# A minibinder interface with a phosphatidylethanolamine-binding protein

The target, a phosphatidylethanolamine-binding protein from Microbotryomycetes: MNGPLKTVHSALEKAELLGTPYFPSSFRPQVLLQVSFSSTGVSAQLGNELTPAETKETPVISFVTEDTDLTYAVLSFDPDAPSREDQKFGPWRHLIQGGLKVKPESTEVTVIEEPLTPWAPPSPGQGTGPHRYCFALYKQTQTILPMAEQSHIQGNERPERRTFKVADFAQQNGLELIGFNYFLCENP

The starting 63-residue minibinder: MKFKIEIKKYRNKKGEIVYKLLLDGVPFAVFISDKNIKKKIKKEIKSILEMFVEDPEPYKDYL

Predicted structure:
């Protein structure tokens, strides 16, 4: 792995995410995933702290690929629901967005599909400490299946976002993991 | 370890000038040149440095 991809991999280890069902120990990042919140100008920086107020808008996803004819998907989830110490509702499903397409010779990513799960902003419980808001970037080998055909998701109401089967969803939908970023968010 | 930032400039099939930014050979931005190209490049370099160049850790007294 080149230096910055090794840094992403080390951030997975430091966050205690590597070797979990979400990020297999064999995973090696292939791209630098950027996750930004345009109205507030903040971004995920491999474990920096962001506030609920800074992260209300759907994040803008960007990355560089040579395969601009392909589509990509981002999944975002919080394993720490209700807290890092008590993860009974984790991973909590914050975003499922397929149809990410990188314009040729550009950093601009267009979204050509509606999200299967629209962005739910971080709303960690008061006094539960920092939560890890993970972003996993995947290459698509197929279109994400419609909700009625999903085996691991029933809908997008808040209780239905609990205990998200990240790896099973990725397998059912032909998603190949290639990138990672995250931030911490807390409601003191 | 060394961090190497490269700015590769090339002309695409339409004759447009393209800038590709890489950190240790890993691309992190690509732009078709326009009137804002210097500002765009500066912004992306700043962002990548903030992500990968660590702040000094708090020094520790070992007395």
């Amino acid at each position: 792995m080149n230096g910055p991809l090794k840094t992403v991999h080390s951030a997975l280890e430091k966050a205690e995410l590597l070797g979990t069902p979400y990020f297999p120990s064999s995973f090696r990042p292939q791209v630098l995933l950027q996750v930004s919140f345009s109205s507030t100008g903040v971004s995920a920086q491999l474990g920096n702290e962001l506030t609920p107020a800074e992260t209300k808008e759907t994040p803008v996803i960007s990355f560089v690929t040579e395969d601009t004819d392909l589509t990509y998907a981002v999944l975002s989830f919080d394993p720490d629901a209700p807290s890092r110490e008590d993860q009974k509702f984790g991973p909590w499903r914050h975003l499922i967005q397929g149809g990410l397409k990188v314009k040729p010779e550009s950093t601009e990513v267009t979204v050509i599909e509606e999200p299967l799960t629209p962005w739910a902003p971080p709303s960690p419980g008061q006094g539960t400490g920092p939560h890890r808001y993970c972003f996993a970037l995947y290459k698509q080998t197929q279109t994400i299946l419609p909700m009625a055909e999903q085996s691991h998701i029933q809908g997008n109401e808040r209780p239905e976002r609990r205990t998200f089967k990240v790896a099973d969803f990725a397998q059912q939908n032909g998603l190949e993991l290639i990138g990672f970023n995250y931030f911490l968010c807390e409601n003191p | 370890m060394k961090f190497k930032i490269e700015i590769k400039k090339y002309r695409n099939k339409k004759g447009e000038i393209v800038y590709k930014l890489l950190l240790d050979g890993v691309p992190f931005a690509v732009f078709i040149s326009d009137k804002n190209i210097k500002k765009k490049i500066k912004k992306e370099i700043k962002s990548i440095l903030e992500m990968f160049v660590e702040d000094p850790e708090p020094y520790k007294d070992y007395l």

The site includes a largely hydrophobic patch, where the target's N-terminal helix (P4, L5, T7, V8) meets its L32 and L46. Binder residues V26 and F52 cover this patch, and binder M51 rests against target Q45 and L46. The binder's third strand makes backbone hydrogen bonds to target Q34 and T107, near an acidic edge formed by target E66 and E105.

All structures and effects on binding here are computed by a structure prediction model, not measured. Each mutant is built on the running best and compared with it.

## The acidic edge and the binder helix

N12M+V30Y scores far below the starting design. On the first strand, binder M12 still touches target E105 but lacks the asparagine's hydrogen bond to it. On the third, binder Y30 keeps the backbone bonds to target T107 and adds a hydrogen bond to target E66, while binder F52 loses target L46. Either the lost polar group or the bulky ring could be responsible.

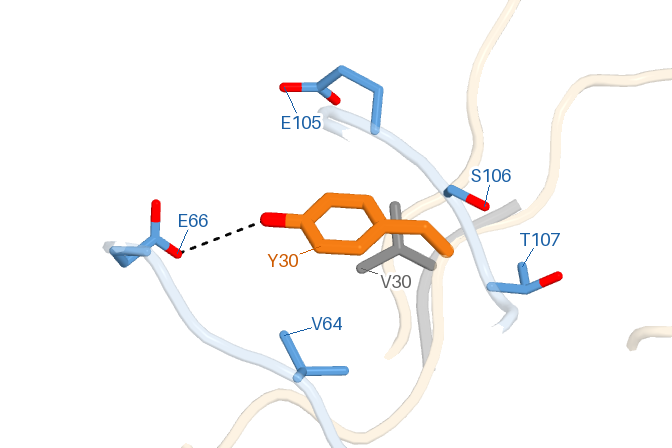
V30Y beside target V64, E66, E105, S106 and T107, with the old side chain gray, the new one orange and target residues blue. These views use one predicted model apiece and draw its polar contacts as dashes; the discussion ignores those that don't recur across predictions.

E44L+F52S is predicted to weaken binding. Both swaps lie in the binder helix, where E44 only grazes target Q34 but F52 lies against target P4, T7, V8, L32 and L46. Neither replacement holds a contact, the binder shifts, and its M51 no longer packs against target Q45 and L46. Serine is probably too small and polar for the patch.

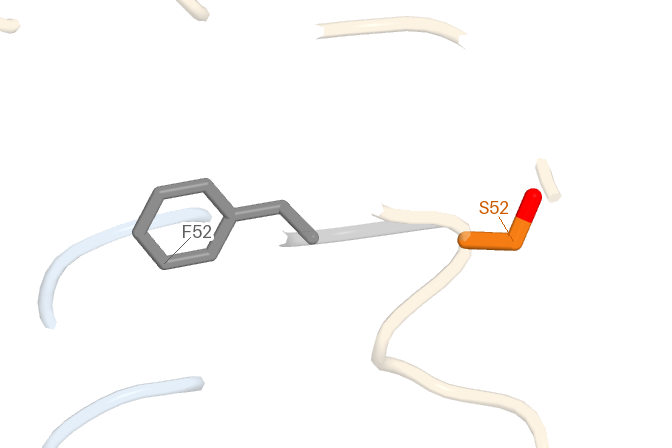
F52S, with the old binder laid onto the new pose and no target residue near enough to draw.

V30K scores about level with the starting design and is not kept. The lysine forms salt bridges with target E66 and E105 but gives up the valine's contact with target V64, and binder Y10 replaces N12 as hydrogen-bond partner to target E105. The exposed charge pairs may only repay what is lost.

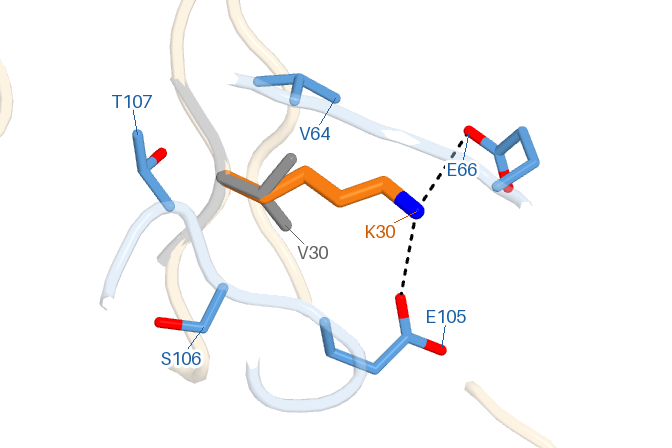
V30K with target V64, E66, E105, S106 and T107.

E50K is predicted to strengthen binding and becomes the running best. This helix position only brushes target Q45 before and after, so direct contacts do not explain the gain. A more positive binder may suit a site with an acidic edge.

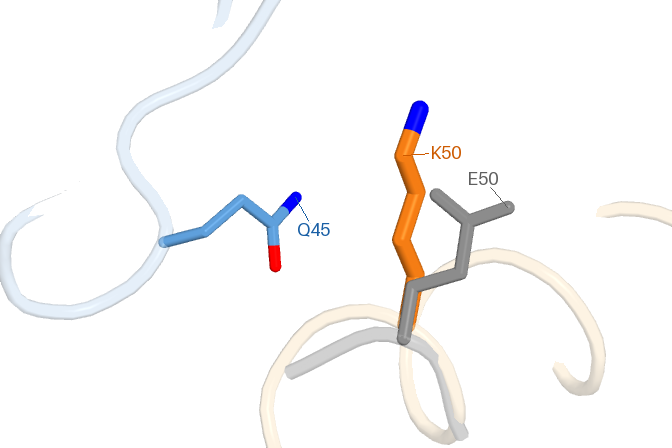
E50K beside target Q45.

F31L+K42R scores far above the running best, and both swaps are carried forward. Binder F31, on the third strand, skims target E105, whereas L31 has no lasting contact, nor does either residue at helix position 42. Elsewhere, binder F3 settles onto target G3 and P4, and binder E16 no longer sits near the like charge of target E105. The benefit appears indirect and cannot be assigned to one swap.

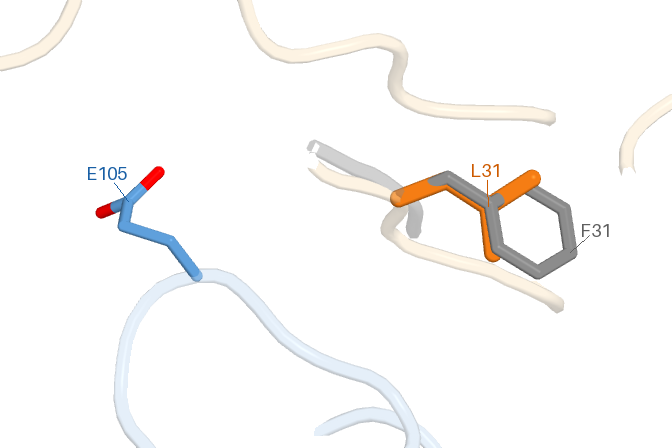
F31L beside target E105.

## The hydrophobic patch and its rim

K4E+F52L is predicted to bind more weakly. Binder L52 retains target P4, T7 and L32 but not V8, and binder F3 comes away from the target helix. Binder loop position 4 stays clear of the target, so the cost could come from reduced packing, an indirect effect of the charge reversal, or both.

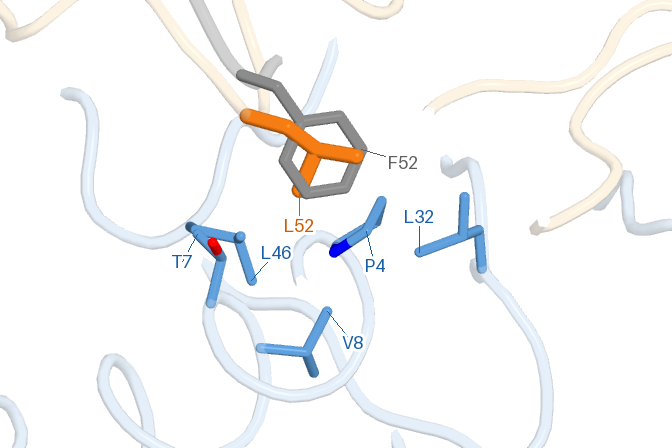
F52L among target P4, T7, V8, L32 and L46.

F52L+Y62L leaves predicted binding about unchanged and is set aside. Here binder L52 reaches only target T7 and L32, but binder I48, a helical turn away, also meets target L32. Binder loop position 62 has no stable contact in either form. An aromatic ring at position 52 thus seems dispensable, perhaps because I48 shares the packing.

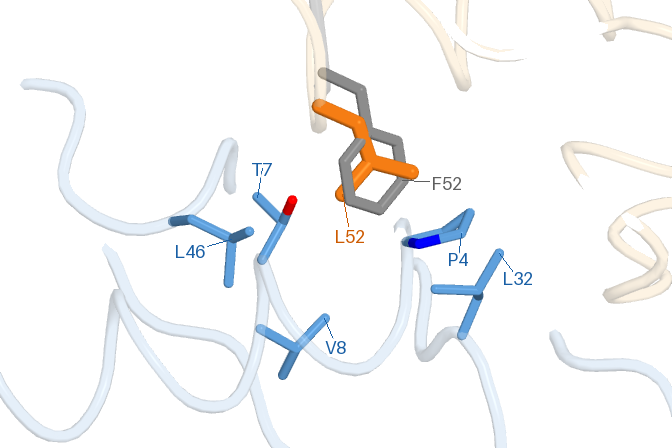
F52L, from the mutant with Y62L, among target P4, T7, V8, L32 and L46.

D24H scores below the running best. In the loop before the binder's third strand, histidine still leans on target P4, but the backbone hydrogen bond to target N2 disappears. This single swap suggests that aspartate helps hold the loop against the target's N-terminus.

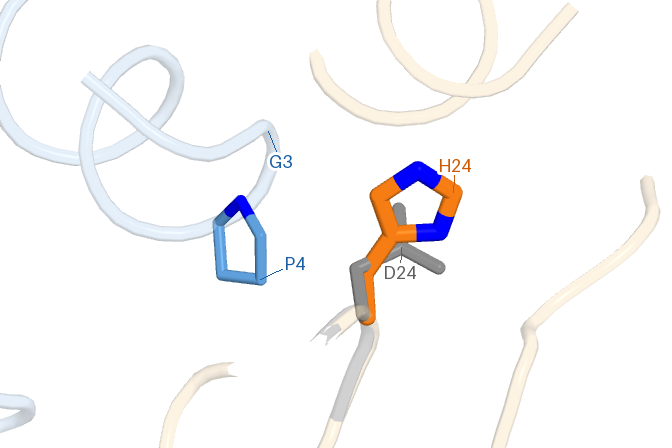
D24H beside target G3 and P4.

M51Q+F52Y is predicted to weaken binding. Binder Q51 keeps target Q45 and trades packing against target L46 for a hydrogen bond to target N181. Binder Y52 keeps the phenylalanine's partners and adds target L46, while binder F3 loses its contacts. Polar groups may be costly to bury here, though the two swaps cannot be separated.

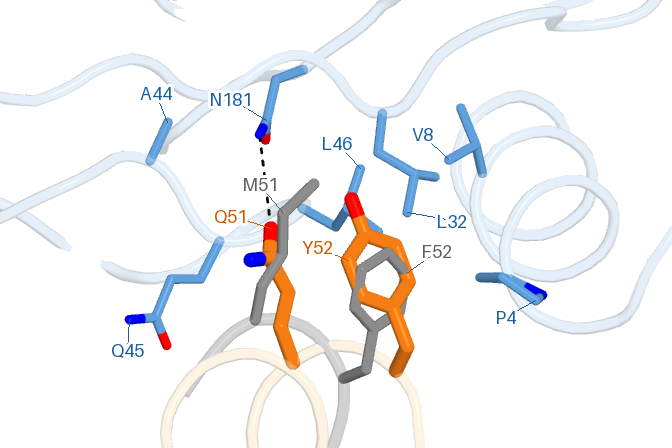
M51Q+F52Y with target P4, V8, L32, A44, Q45, L46 and N181.

Y10H+V26M scores below the running best. On the first strand, binder H10 preserves the tyrosine's hydrogen bond to target E105 but not its packing. Binder M26 meets target N2, P4, L5 and L32, as valine does, yet binder D24 loses its bond to target N2. The longer side chain may disturb the adjoining loop, or the smaller ring may cover too little.

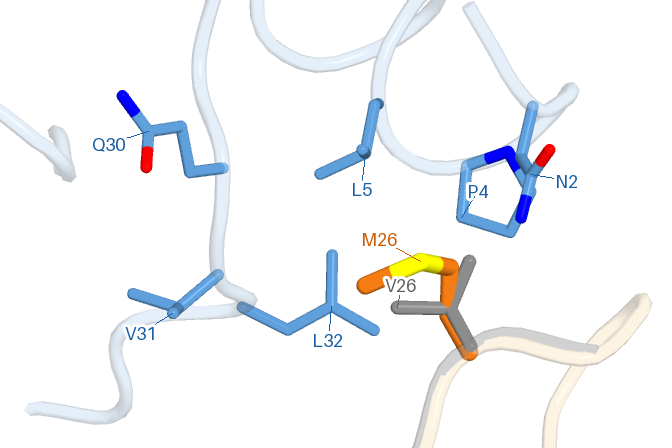
V26M with target N2, P4, L5, Q30, V31 and L32.

F52N+E54D is predicted to bind far more weakly. Of the phenylalanine's partners, binder N52 retains only target P4, while binder loop position 54 remains off the interface. As with serine, the likeliest cause is a small polar residue leaving the hydrophobic patch poorly covered.

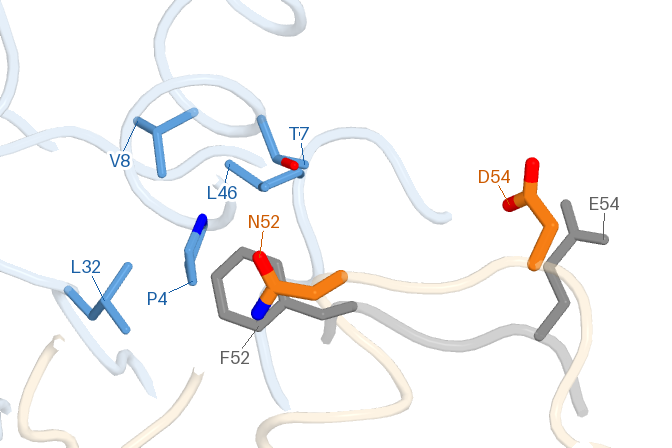
F52N+E54D with target P4, T7, V8, L32 and L46.

V26F+P27Y scores far below the running best. Binder F26 loses target P4, although Y27 keeps the proline's contact with target V64. The salt bridge from binder K20 to target E66 also goes, as does the bond from binder D24 to target N2. The start of the third strand seems to need compact residues, or the backbone constraint that proline supplies.

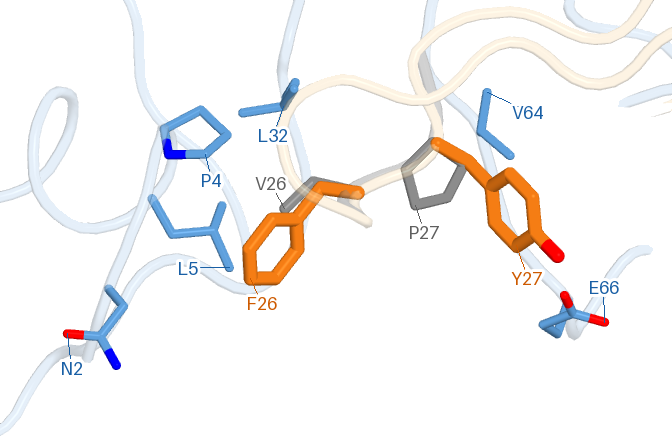
V26F+P27Y with target N2, P4, L5, L32, V64 and E66.

F52L+P56L is predicted to bind more tightly and becomes the running best. Binder L52 keeps target T7 and L32 while releasing P4 and V8, and binder I48 joins it on target L32. Neither residue at binder loop position 56 engages the target steadily. Much the same packing brings no gain in F52L+Y62L, so the contacts do not explain the improvement. Replacing the proline may help the helix and the following loop settle.

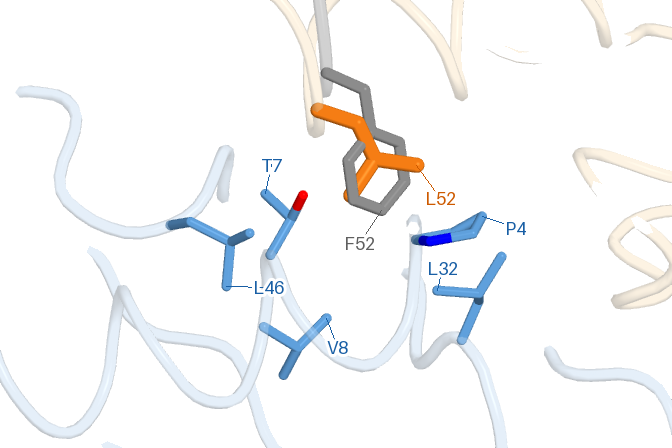
F52L, from the mutant with P56L, among target P4, T7, V8, L32 and L46.

## Across the binder sheet and helix

L31F+K50E, which restores two starting residues, is predicted to weaken binding. Binder F31 and E50 make only glancing contact with target E105 and Q45, respectively, and binder E16 again lies near target E105. The result agrees with the earlier effect of E50K alone and suggests a cost from charge repulsion.

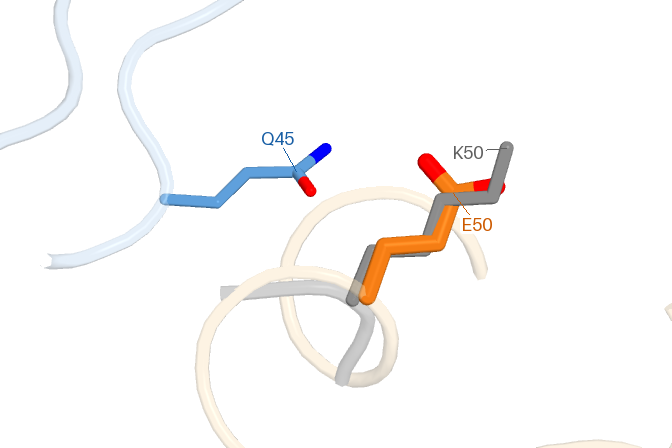
K50E beside target Q45.

D24L+V26T scores far below the running best. The model cannot place this binder reliably, so its new contacts are unknown. The swaps remove the aspartate at the loop's link to target N2 and put a hydroxyl where valine meets target P4, L5 and L32. Either could plausibly unseat this end of the interface.

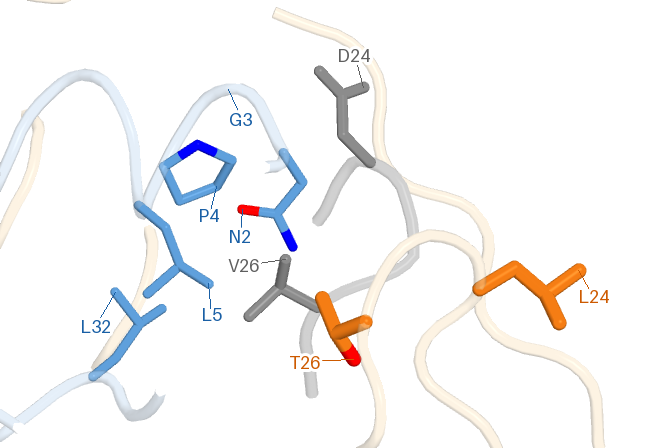
D24L+V26T with target N2, G3, P4, L5 and L32.

Y10R+E44F makes no clear difference to predicted binding and is not kept. Binder R10 exchanges the tyrosine's hydrogen bond and packing for a salt bridge with the same target E105. Binder F44 lies against target T107, whereas the glutamate only grazes target Q34. As with V30K, a new salt bridge at the acidic edge comes with no net gain.

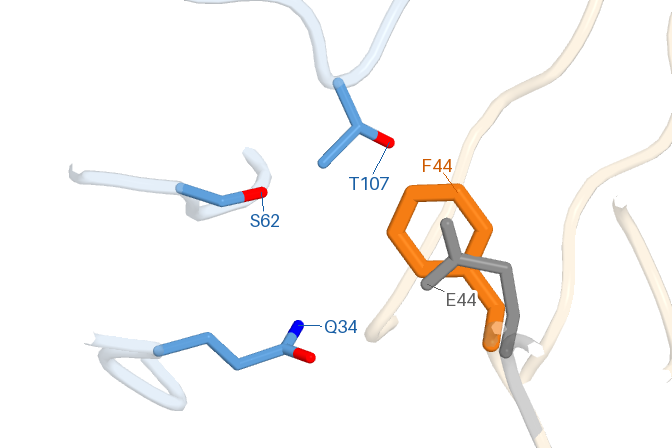
E44F with target Q34, S62 and T107.

Y10F+L52S is predicted to weaken binding greatly. Lacking the hydroxyl, binder F10 loses its hold on target E105. Binder S52 makes a backbone hydrogen bond to target T7 but gives up the leucine's packing against target T7 and L32. Both losses may contribute, and the second fits the other mutants with small polar residues at this position.

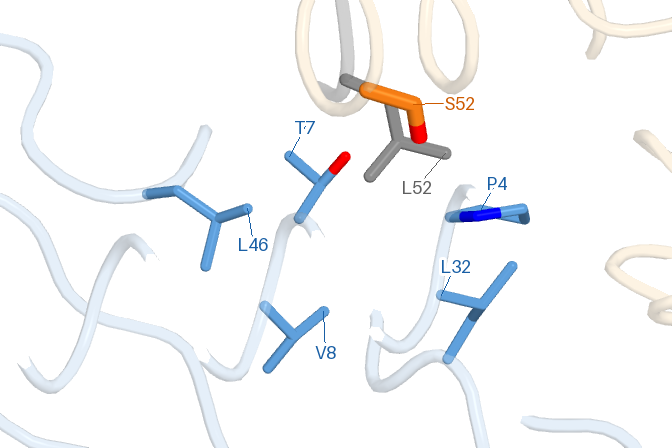
L52S among target P4, T7, V8, L32 and L46.

## The whole interface

The best design overall is F31L+K42R+E50K+F52L+P56L, which scores far above the start and has a confidently predicted interface.

Its sequence: MKFKIEIKKYRNKKGEIVYKLLLDGVPFAVLISDKNIKKKIRKEIKSILKMLVEDLEPYKDYL

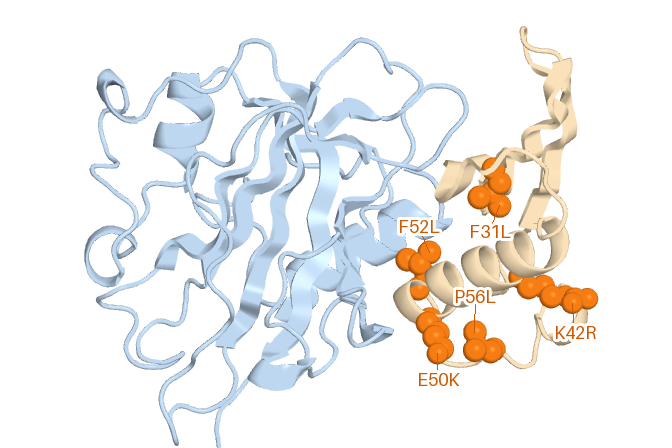
The final complex, with the target pale blue, the binder pale orange and side chains that differ from the start as orange spheres.

The predictions favor nonpolar cover for the patch around target P4, T7 and L32. On the binder, this means a compact valine at 26 and leucine or phenylalanine at 52, supported by F3, L23, I48 and M51. They also favor keeping binder D24 beside target N2, binder Y10 against target E105, binder K20 paired with target E66, and the backbone bonds from binder F28 and V30 to target Q34 and T107.

Most retained swaps make little direct contact, so peripheral charge and the seating of the fold probably matter too, with lysine at binder position 50 the only benefit shown in isolation. The predictions disfavor histidine at binder position 24, along with mutants carrying small polar residues at 52 or larger or more polar ones at 26. Extra salt bridges to the acidic edge appear tolerated but bring no predicted gain in binding.